Here the target offers a mostly greasy, fairly flat patch built from loops and strand edges. It is rich in proline, glycine, valine and alanine, with few side chains that can pair with a charge. Much of the polar chemistry on offer is the target's own backbone. A binder therefore has to cover nonpolar surface snugly while still satisfying the backbone groups around it.

The target is a metal-binding protein from Pseudomonadota, and the sequence may be only one domain of it. The binder is a nanobody, numbered sequentially along the chain shown.

Target: MTSRRSLMLGAAAAAALFPALGARATGPAITVHKDPSCGCCDGWVEHLRRAGFQVAVAEGDVQAAKHSLGVPEDLASCHTATVGGYVVEGHVPAHAITRLLAERPTIAGLAVPGMPAGSPGMEGGRPETYAVIAFAPAGRSTFGRYREARPA

Starting binder: QVQLVESGGGSVQAGGSLRLSCAASGQTISLLHFGWFRQAPGKEREGVAALFGGNGRTYYADSVKGRFTVSLDNAKNTVYLQMNSLKPEDTALYYCAATKGYLSWSPDDRDKFYWGQGTQVTVSA

Every structure and binding outcome below was computed; none was measured at the bench.

In the starting model, the binder's CDR3 does much of the covering. Its Y102 lies against the target's G70, P72, F135, A136 and P137, and W105 packs on P137 and A138. From CDR2, A50, F52, N55 and Y59 add nonpolar contacts, while R57 hydrogen-bonds to the backbone of G85. In CDR1, L31 and H33 both meet the target's H67.

## Round 1: R57V

The predicted outcome of R57V, in CDR2, is a plain loss of binding to the target, so the starting design remained the running best. The R57 side chain had hydrogen-bonded to the backbone of the target's G85. V57 only grazed that residue. The binder's Y59 also shifted, giving up A108 and touching T106, A136 and A138 instead. A likely reason is that valine is nonpolar and cannot replace the lost hydrogen bond.

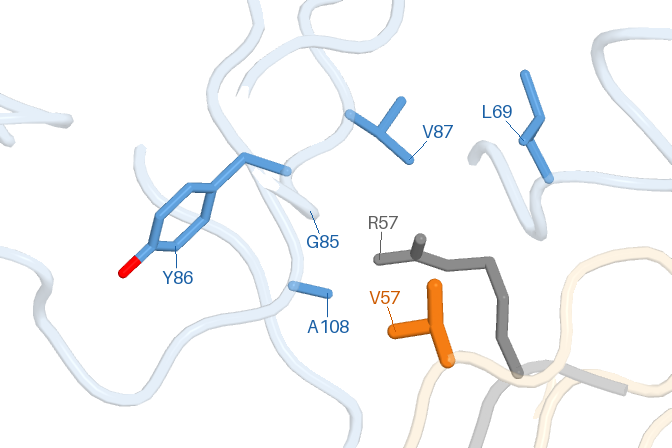
Close-up of R57V, with the old side chain in gray, the new one in orange and the target's L69, G85, Y86, V87 and A108 in blue. These views use one predicted model apiece and draw its polar contacts as dashes; the discussion ignores those that don't recur across predictions.

## Round 2: Y59F

With Y59F, also in CDR2, the modelled association with the target seems to improve, by a plain margin. This variant became the running best. Y59 had packed on the target's A108 and P137; F59 kept both and added I107. The substitution removes only a hydroxyl, and the old side chain made no hydrogen bond to the target here. The gain may reflect a less polar ring suiting these nonpolar neighbors.

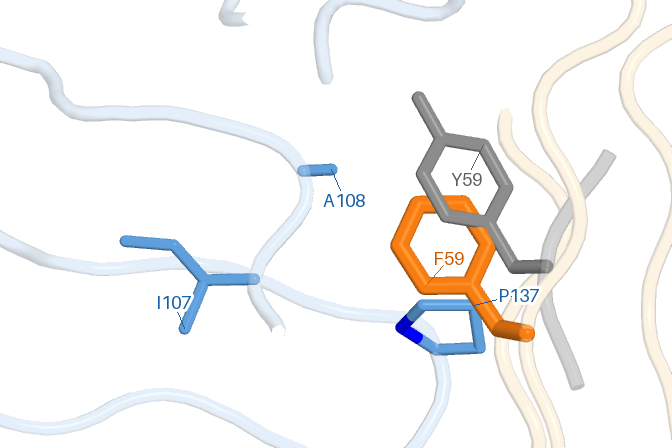
Close-up of Y59F beside the target's I107, A108 and P137.

## Round 3: F52P with S106R

Given F52P in CDR2 and S106R in CDR3, the variant is expected to fall far short of the running best in binding the target, and it was not carried forward. F52 had packed on the target's G70 and P137, while S106 made only slight contact with P137. The model gave no reliable placement for the new pair, so there are no new contacts to read. Losing an aromatic side chain and bringing a positive charge near a nonpolar proline could each have hurt, but this round cannot separate them.

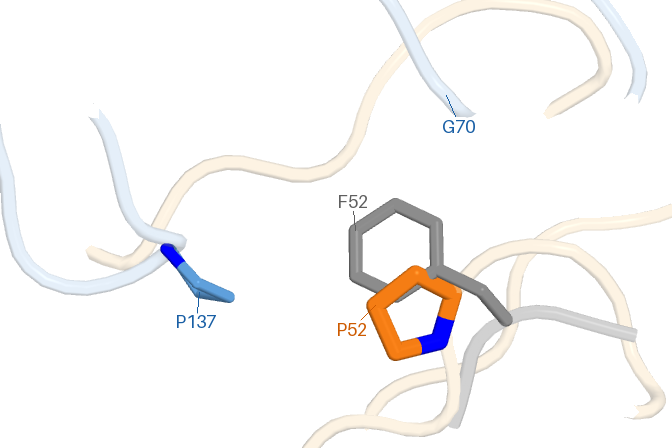
Close-up of F52P, laid onto the earlier design's pose, near the target's G70 and P137.

## Round 4: A50F

Bearing the A50F substitution in CDR2, the binder is predicted to bind the target much less strongly. The Y59F design stayed the running best. Both the small A50 and the large F50 packed on the target's P137, so the contacts alone don't explain the drop. One plausible inference is that the space suits a small side chain and the phenylalanine is too bulky for it.

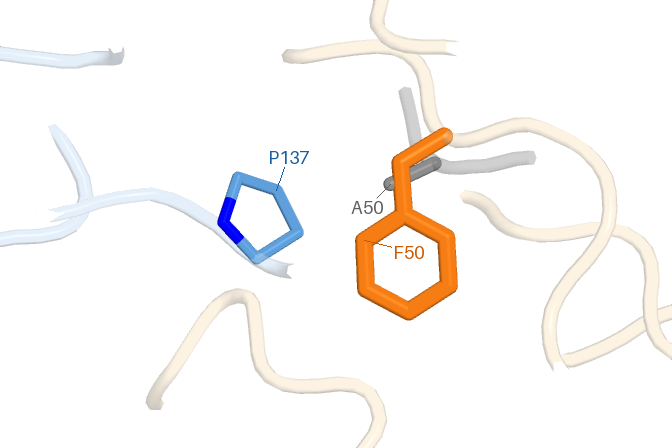
Close-up of A50F against the target's P137.

## Round 5: Y102P

Predicted binding strength for the Y102P variant, changed in CDR3, seems far lower than for the running best, which was kept. Y102 had packed on the target's G70, P72 and F135, and its side chain had hydrogen-bonded to the backbone of A136. P102 reached only V71 and P72. Elsewhere, H33 gained a hydrogen bond to the backbone of S68, but K100 lost its backbone hydrogen bond to H67. The simplest reading is that proline is too small to replace the broad aromatic ring.

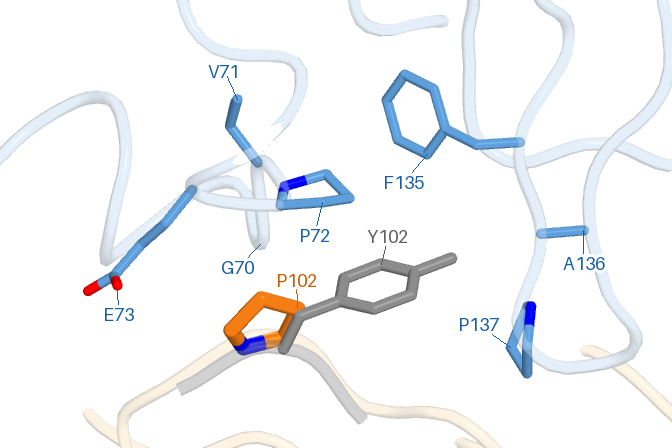
Close-up of Y102P, with the target's G70, V71, P72, E73, F135, A136 and P137.

## Round 6: R57F

Under R57F, predicted binding to the target is much worse, and the running best did not change. In that design, the R57 side chain hydrogen-bonded to the backbone of both G85 and I107 on the target. F57 packed on L69, G85 and V87 instead, and the neighboring F59 traded A108 for A136. So this variant gained nonpolar contact at position 57 and still lost ground. As with valine, the likely cost is a polar side chain that could satisfy the target's backbone.

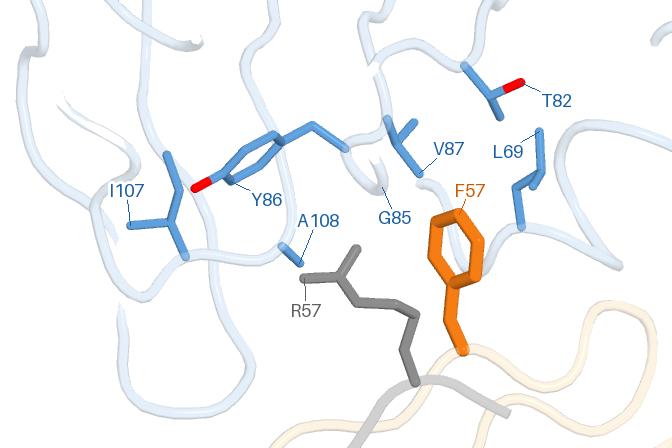
Close-up of R57F, with the target's L69, T82, G85, Y86, V87, I107 and A108.

## Round 7: L31T

The predicted outcome of L31T, in CDR1, is no real change in binding to the target, and the running best was retained. L31 had made a hydrogen bond to the target's H67 through its own backbone. T31 showed no lasting contact with the target. Since losing that interaction cost little in the prediction, it was probably not contributing much in this design.

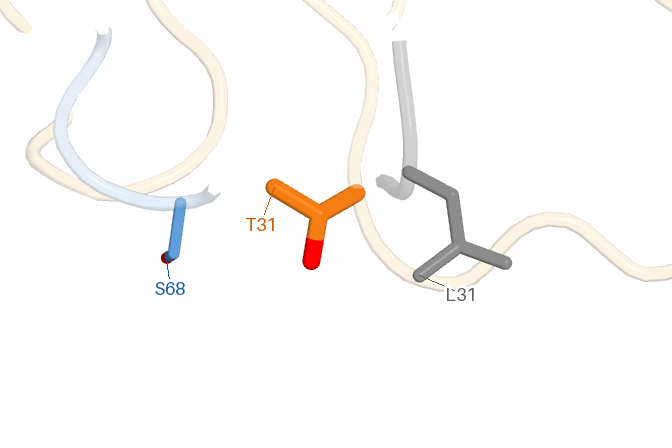
Close-up of L31T near the target's S68.

## Round 8: G101R with Y102A

With G101R and Y102A, neighbors in CDR3, the modelled association with the target seems to deteriorate badly. The running best stood. G101 had made only slight contact with the target's H67, whereas Y102 packed on G70, P72 and F135 and hydrogen-bonded to the backbone of A136. No trustworthy pose emerged for the variant, so its contacts can't be compared. Alanine removes the whole ring, which may well matter, but the added bulk and charge of R101 could also be to blame.

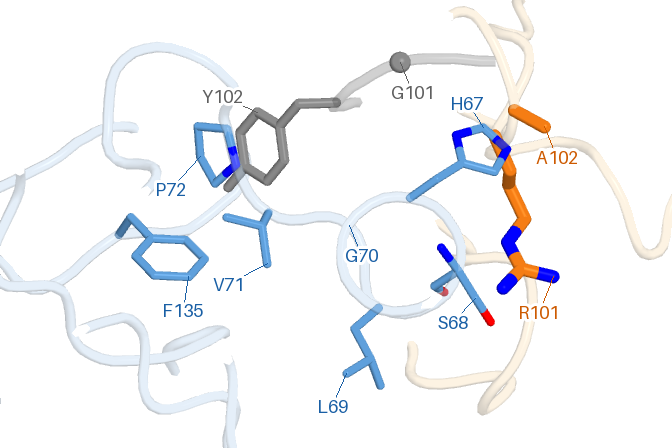
Close-up of G101R and Y102A, laid onto the earlier design's pose, with the target's H67, S68, L69, G70, V71, P72 and F135.

## Round 9: S104R

Given S104R, in CDR3, the variant is expected to fall well short of the running best in binding the target, so the substitution was dropped. S104 had sat at the margin of the contact, just touching the target's P137. The model could not settle on a placement for R104. A long, charged side chain beside a nonpolar proline is a reasonable suspect, though without a dependable pose that stays a guess.

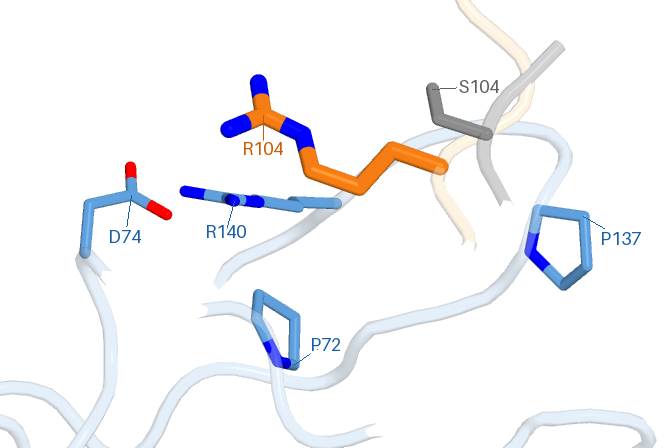
Close-up of S104R, laid onto the earlier design's pose, with the target's P72, D74, P137 and R140.

## Round 10: F52L

Bearing the F52L substitution in CDR2, the binder is predicted to bind the target with essentially unchanged strength. The running best was kept. F52 had packed on the target's G70 and P137; L52 made only light contact with A108, and K100 lost its backbone hydrogen bond to H67. On contacts alone, one would expect a penalty, and they don't explain why none appeared. Leucine is at least still nonpolar, which may be enough here.

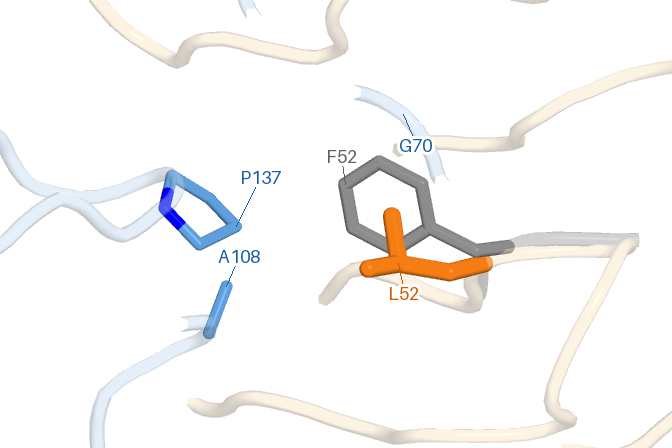
Close-up of F52L, with the target's G70, A108 and P137.

## Round 11: F59M with G101L

Predicted binding strength for the variant with F59M in CDR2 and G101L in CDR3 seems far lower than for the running best, which stayed in place. F59 had packed on the target's I107, A108 and P137, while G101 only brushed H67. The model reached no clear pose for the pair. Methionine is nonpolar but not aromatic, and leucine adds bulk where glycine had none. Either could be responsible, and nothing here tells them apart.

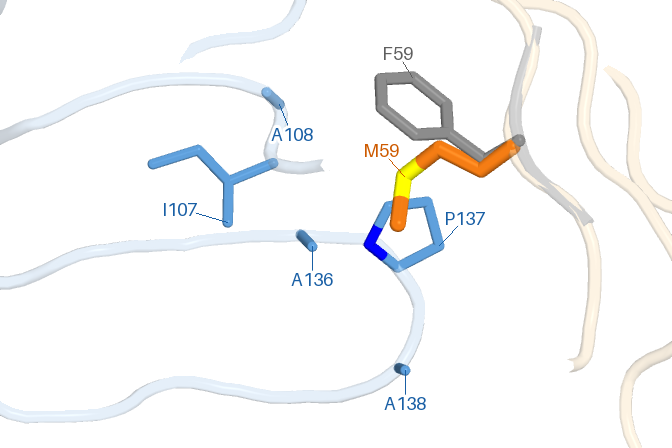
Close-up of F59M, laid onto the earlier design's pose, with the target's I107, A108, A136, P137 and A138.

## Round 12: Y102F

Under Y102F, in CDR3, predicted binding to the target is better, by a plain margin, and this variant became the running best. Y102 had packed on the target's G70, P72 and F135 and hydrogen-bonded to the backbone of A136. F102 gave up that hydrogen bond and packed on P72, A108, F135, A136 and P137. The likely trade is one polar interaction for a ring better matched to nonpolar surroundings. Unlike the proline at this position, phenylalanine keeps the aromatic bulk.

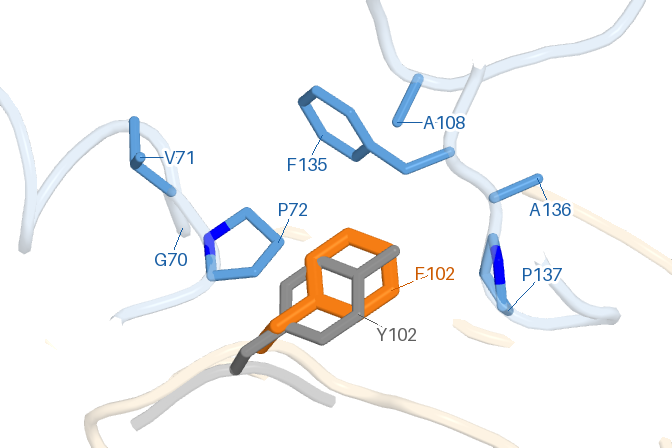
Close-up of Y102F, with the target's G70, V71, P72, A108, F135, A136 and P137.

## Round 13: W105Y

The predicted outcome of W105Y, in CDR3, is a large loss of binding to the target. The Y102F design remained the running best. W105 had packed on the target's P137 and A138, and its backbone had hydrogen-bonded to the backbone of P137. No dependable pose was found for Y105, so the fate of those contacts is unknown. Tyrosine is aromatic too, but smaller and more polar at its tip, so it may cover this nonpolar corner less well.

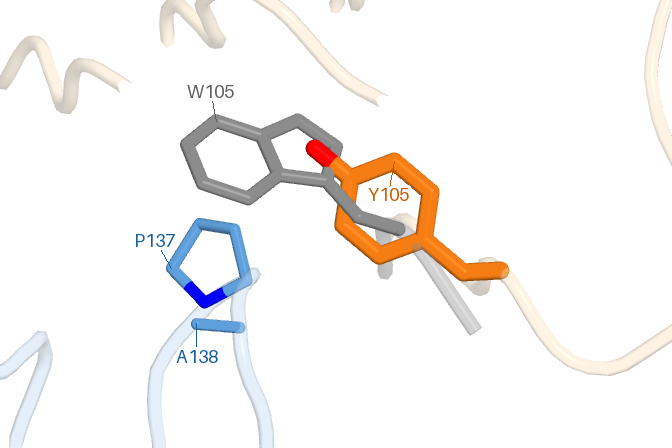
Close-up of W105Y, laid onto the earlier design's pose, with the target's P137 and A138.

## Round 14: H33N with G53S

With H33N in CDR1 and G53S in CDR2, the modelled association with the target seems to improve plainly, and the double variant became the running best. H33 had hydrogen-bonded to the backbone of the target's H67 and packed on S68 and G70. N33 kept the hydrogen bond but not the packing. G53 had no lasting contact, and S53 just touched S68.

Other parts of the binder changed as well. L31 packed on A64, the N55 side chain hydrogen-bonded to the backbone of G85, and G101 formed a backbone-to-backbone hydrogen bond with H67. F102 lost A108. These added contacts may account for the gain, but the credit can't be divided between the two substitutions.

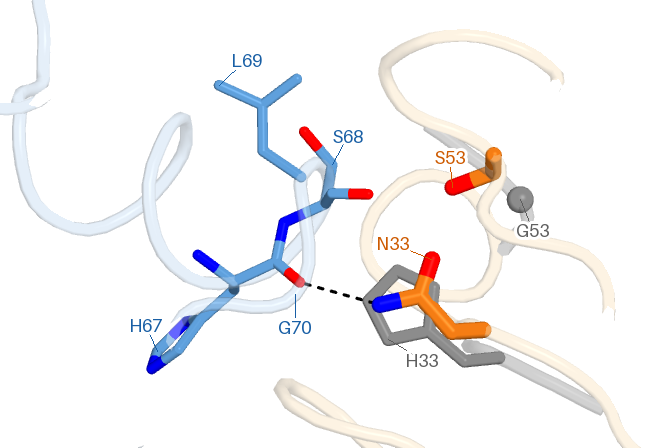
Close-up of H33N and G53S, with the target's H67, S68, L69 and G70.

## Round 15: L103W

Given L103W, in CDR3, the variant is expected to fall short of the running best in binding the target, by a plain margin, so it was not kept. L103 had only skimmed the target's P137, and W103 packed on it properly. Meanwhile, A50 and F102 both lost their packing on P137, and N55 lost its hydrogen bond to the backbone of G85. N33 picked up contact with S68. The large tryptophan probably crowded out contacts that were already working.

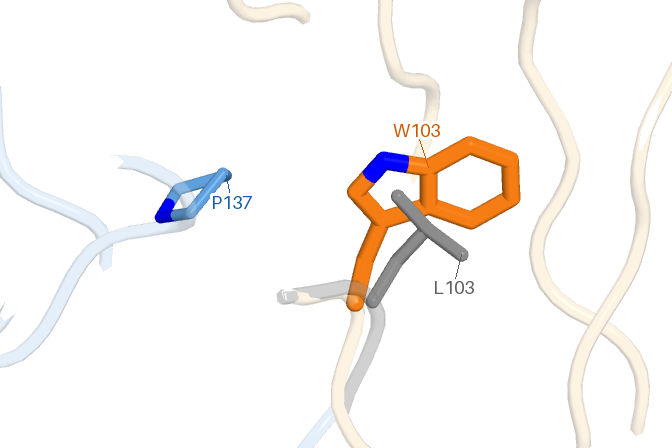
Close-up of L103W against the target's P137.

## Round 16: G101N

Bearing the G101N substitution in CDR3, the binder is predicted to bind the target less strongly, again by a plain margin, and the running best was unchanged. G101 had made a backbone-to-backbone hydrogen bond with the target's H67. N101 packed on E73 instead. L31 also lost A64, and N55 lost its hydrogen bond to the backbone of G85. Asparagine's added side chain may be hard to fit without disturbing that close backbone pairing.

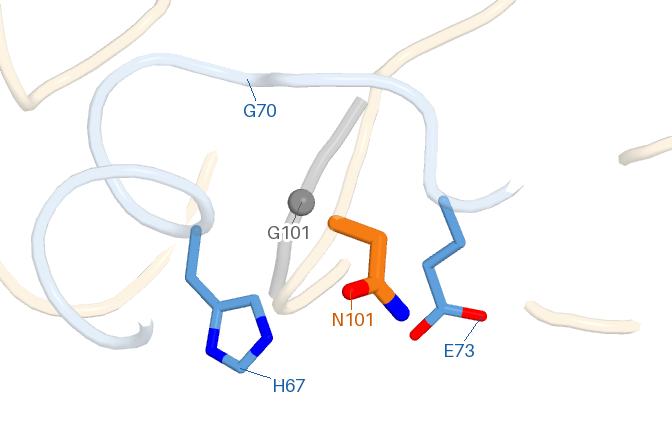
Close-up of G101N, with the target's H67, G70 and E73.

## Where the design ended up

The overall best is the round 14 design, which carries H33N, G53S, Y59F and Y102F. It is predicted to bind far better than the starting nanobody, and its modelled interface is confident.

Final binder: QVQLVESGGGSVQAGGSLRLSCAASGQTISLLNFGWFRQAPGKEREGVAALFSGNGRTFYADSVKGRFTVSLDNAKNTVYLQMNSLKPEDTALYYCAATKGFLSWSPDDRDKFYWGQGTQVTVSA

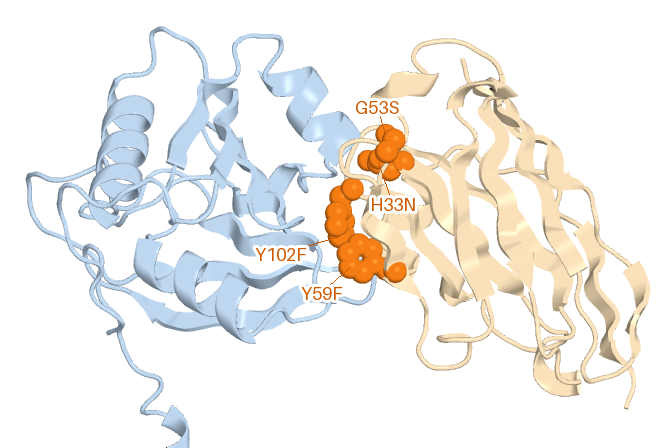
The whole final complex, with the target in pale blue, the binder in pale orange and the side chains that differ from the start as orange spheres.

## What this target wants from a binder

The predictions favor large aromatic side chains over the target's nonpolar surface. At binder position 102, phenylalanine did better than tyrosine, and proline did much worse; alanine also failed, though alongside G101R. At 59, phenylalanine again beat tyrosine, while methionine was tried only together with G101L. Tryptophan at 105 looks important, since even tyrosine was a poor substitute.

They also favor keeping R57, whose side chain reaches the target's backbone at G85 and I107. Neither valine nor phenylalanine made up for it. N33 retains a similar link to the backbone of H67, but its benefit is tied up with G53S.

Small residues deserve respect. Alanine at 50 was preferred to phenylalanine, and glycine at 101 to asparagine; arginine and leucine at 101 also appeared in losing pairs. At 103, leucine was preferred to tryptophan, despite the latter's better contact with P137.

Some positions look more forgiving. Leucine matched phenylalanine at 52, though proline there was part of a failed pair, and threonine matched leucine at 31 in an earlier background. Finally, the predictions argue against arginine at 104, and give reason for caution with it at 101 and 106, where it was tried only in combination. The overall recipe is broad nonpolar rings, a few well-placed polar side chains for the target's backbone, and no extra bulk where the fit is already close.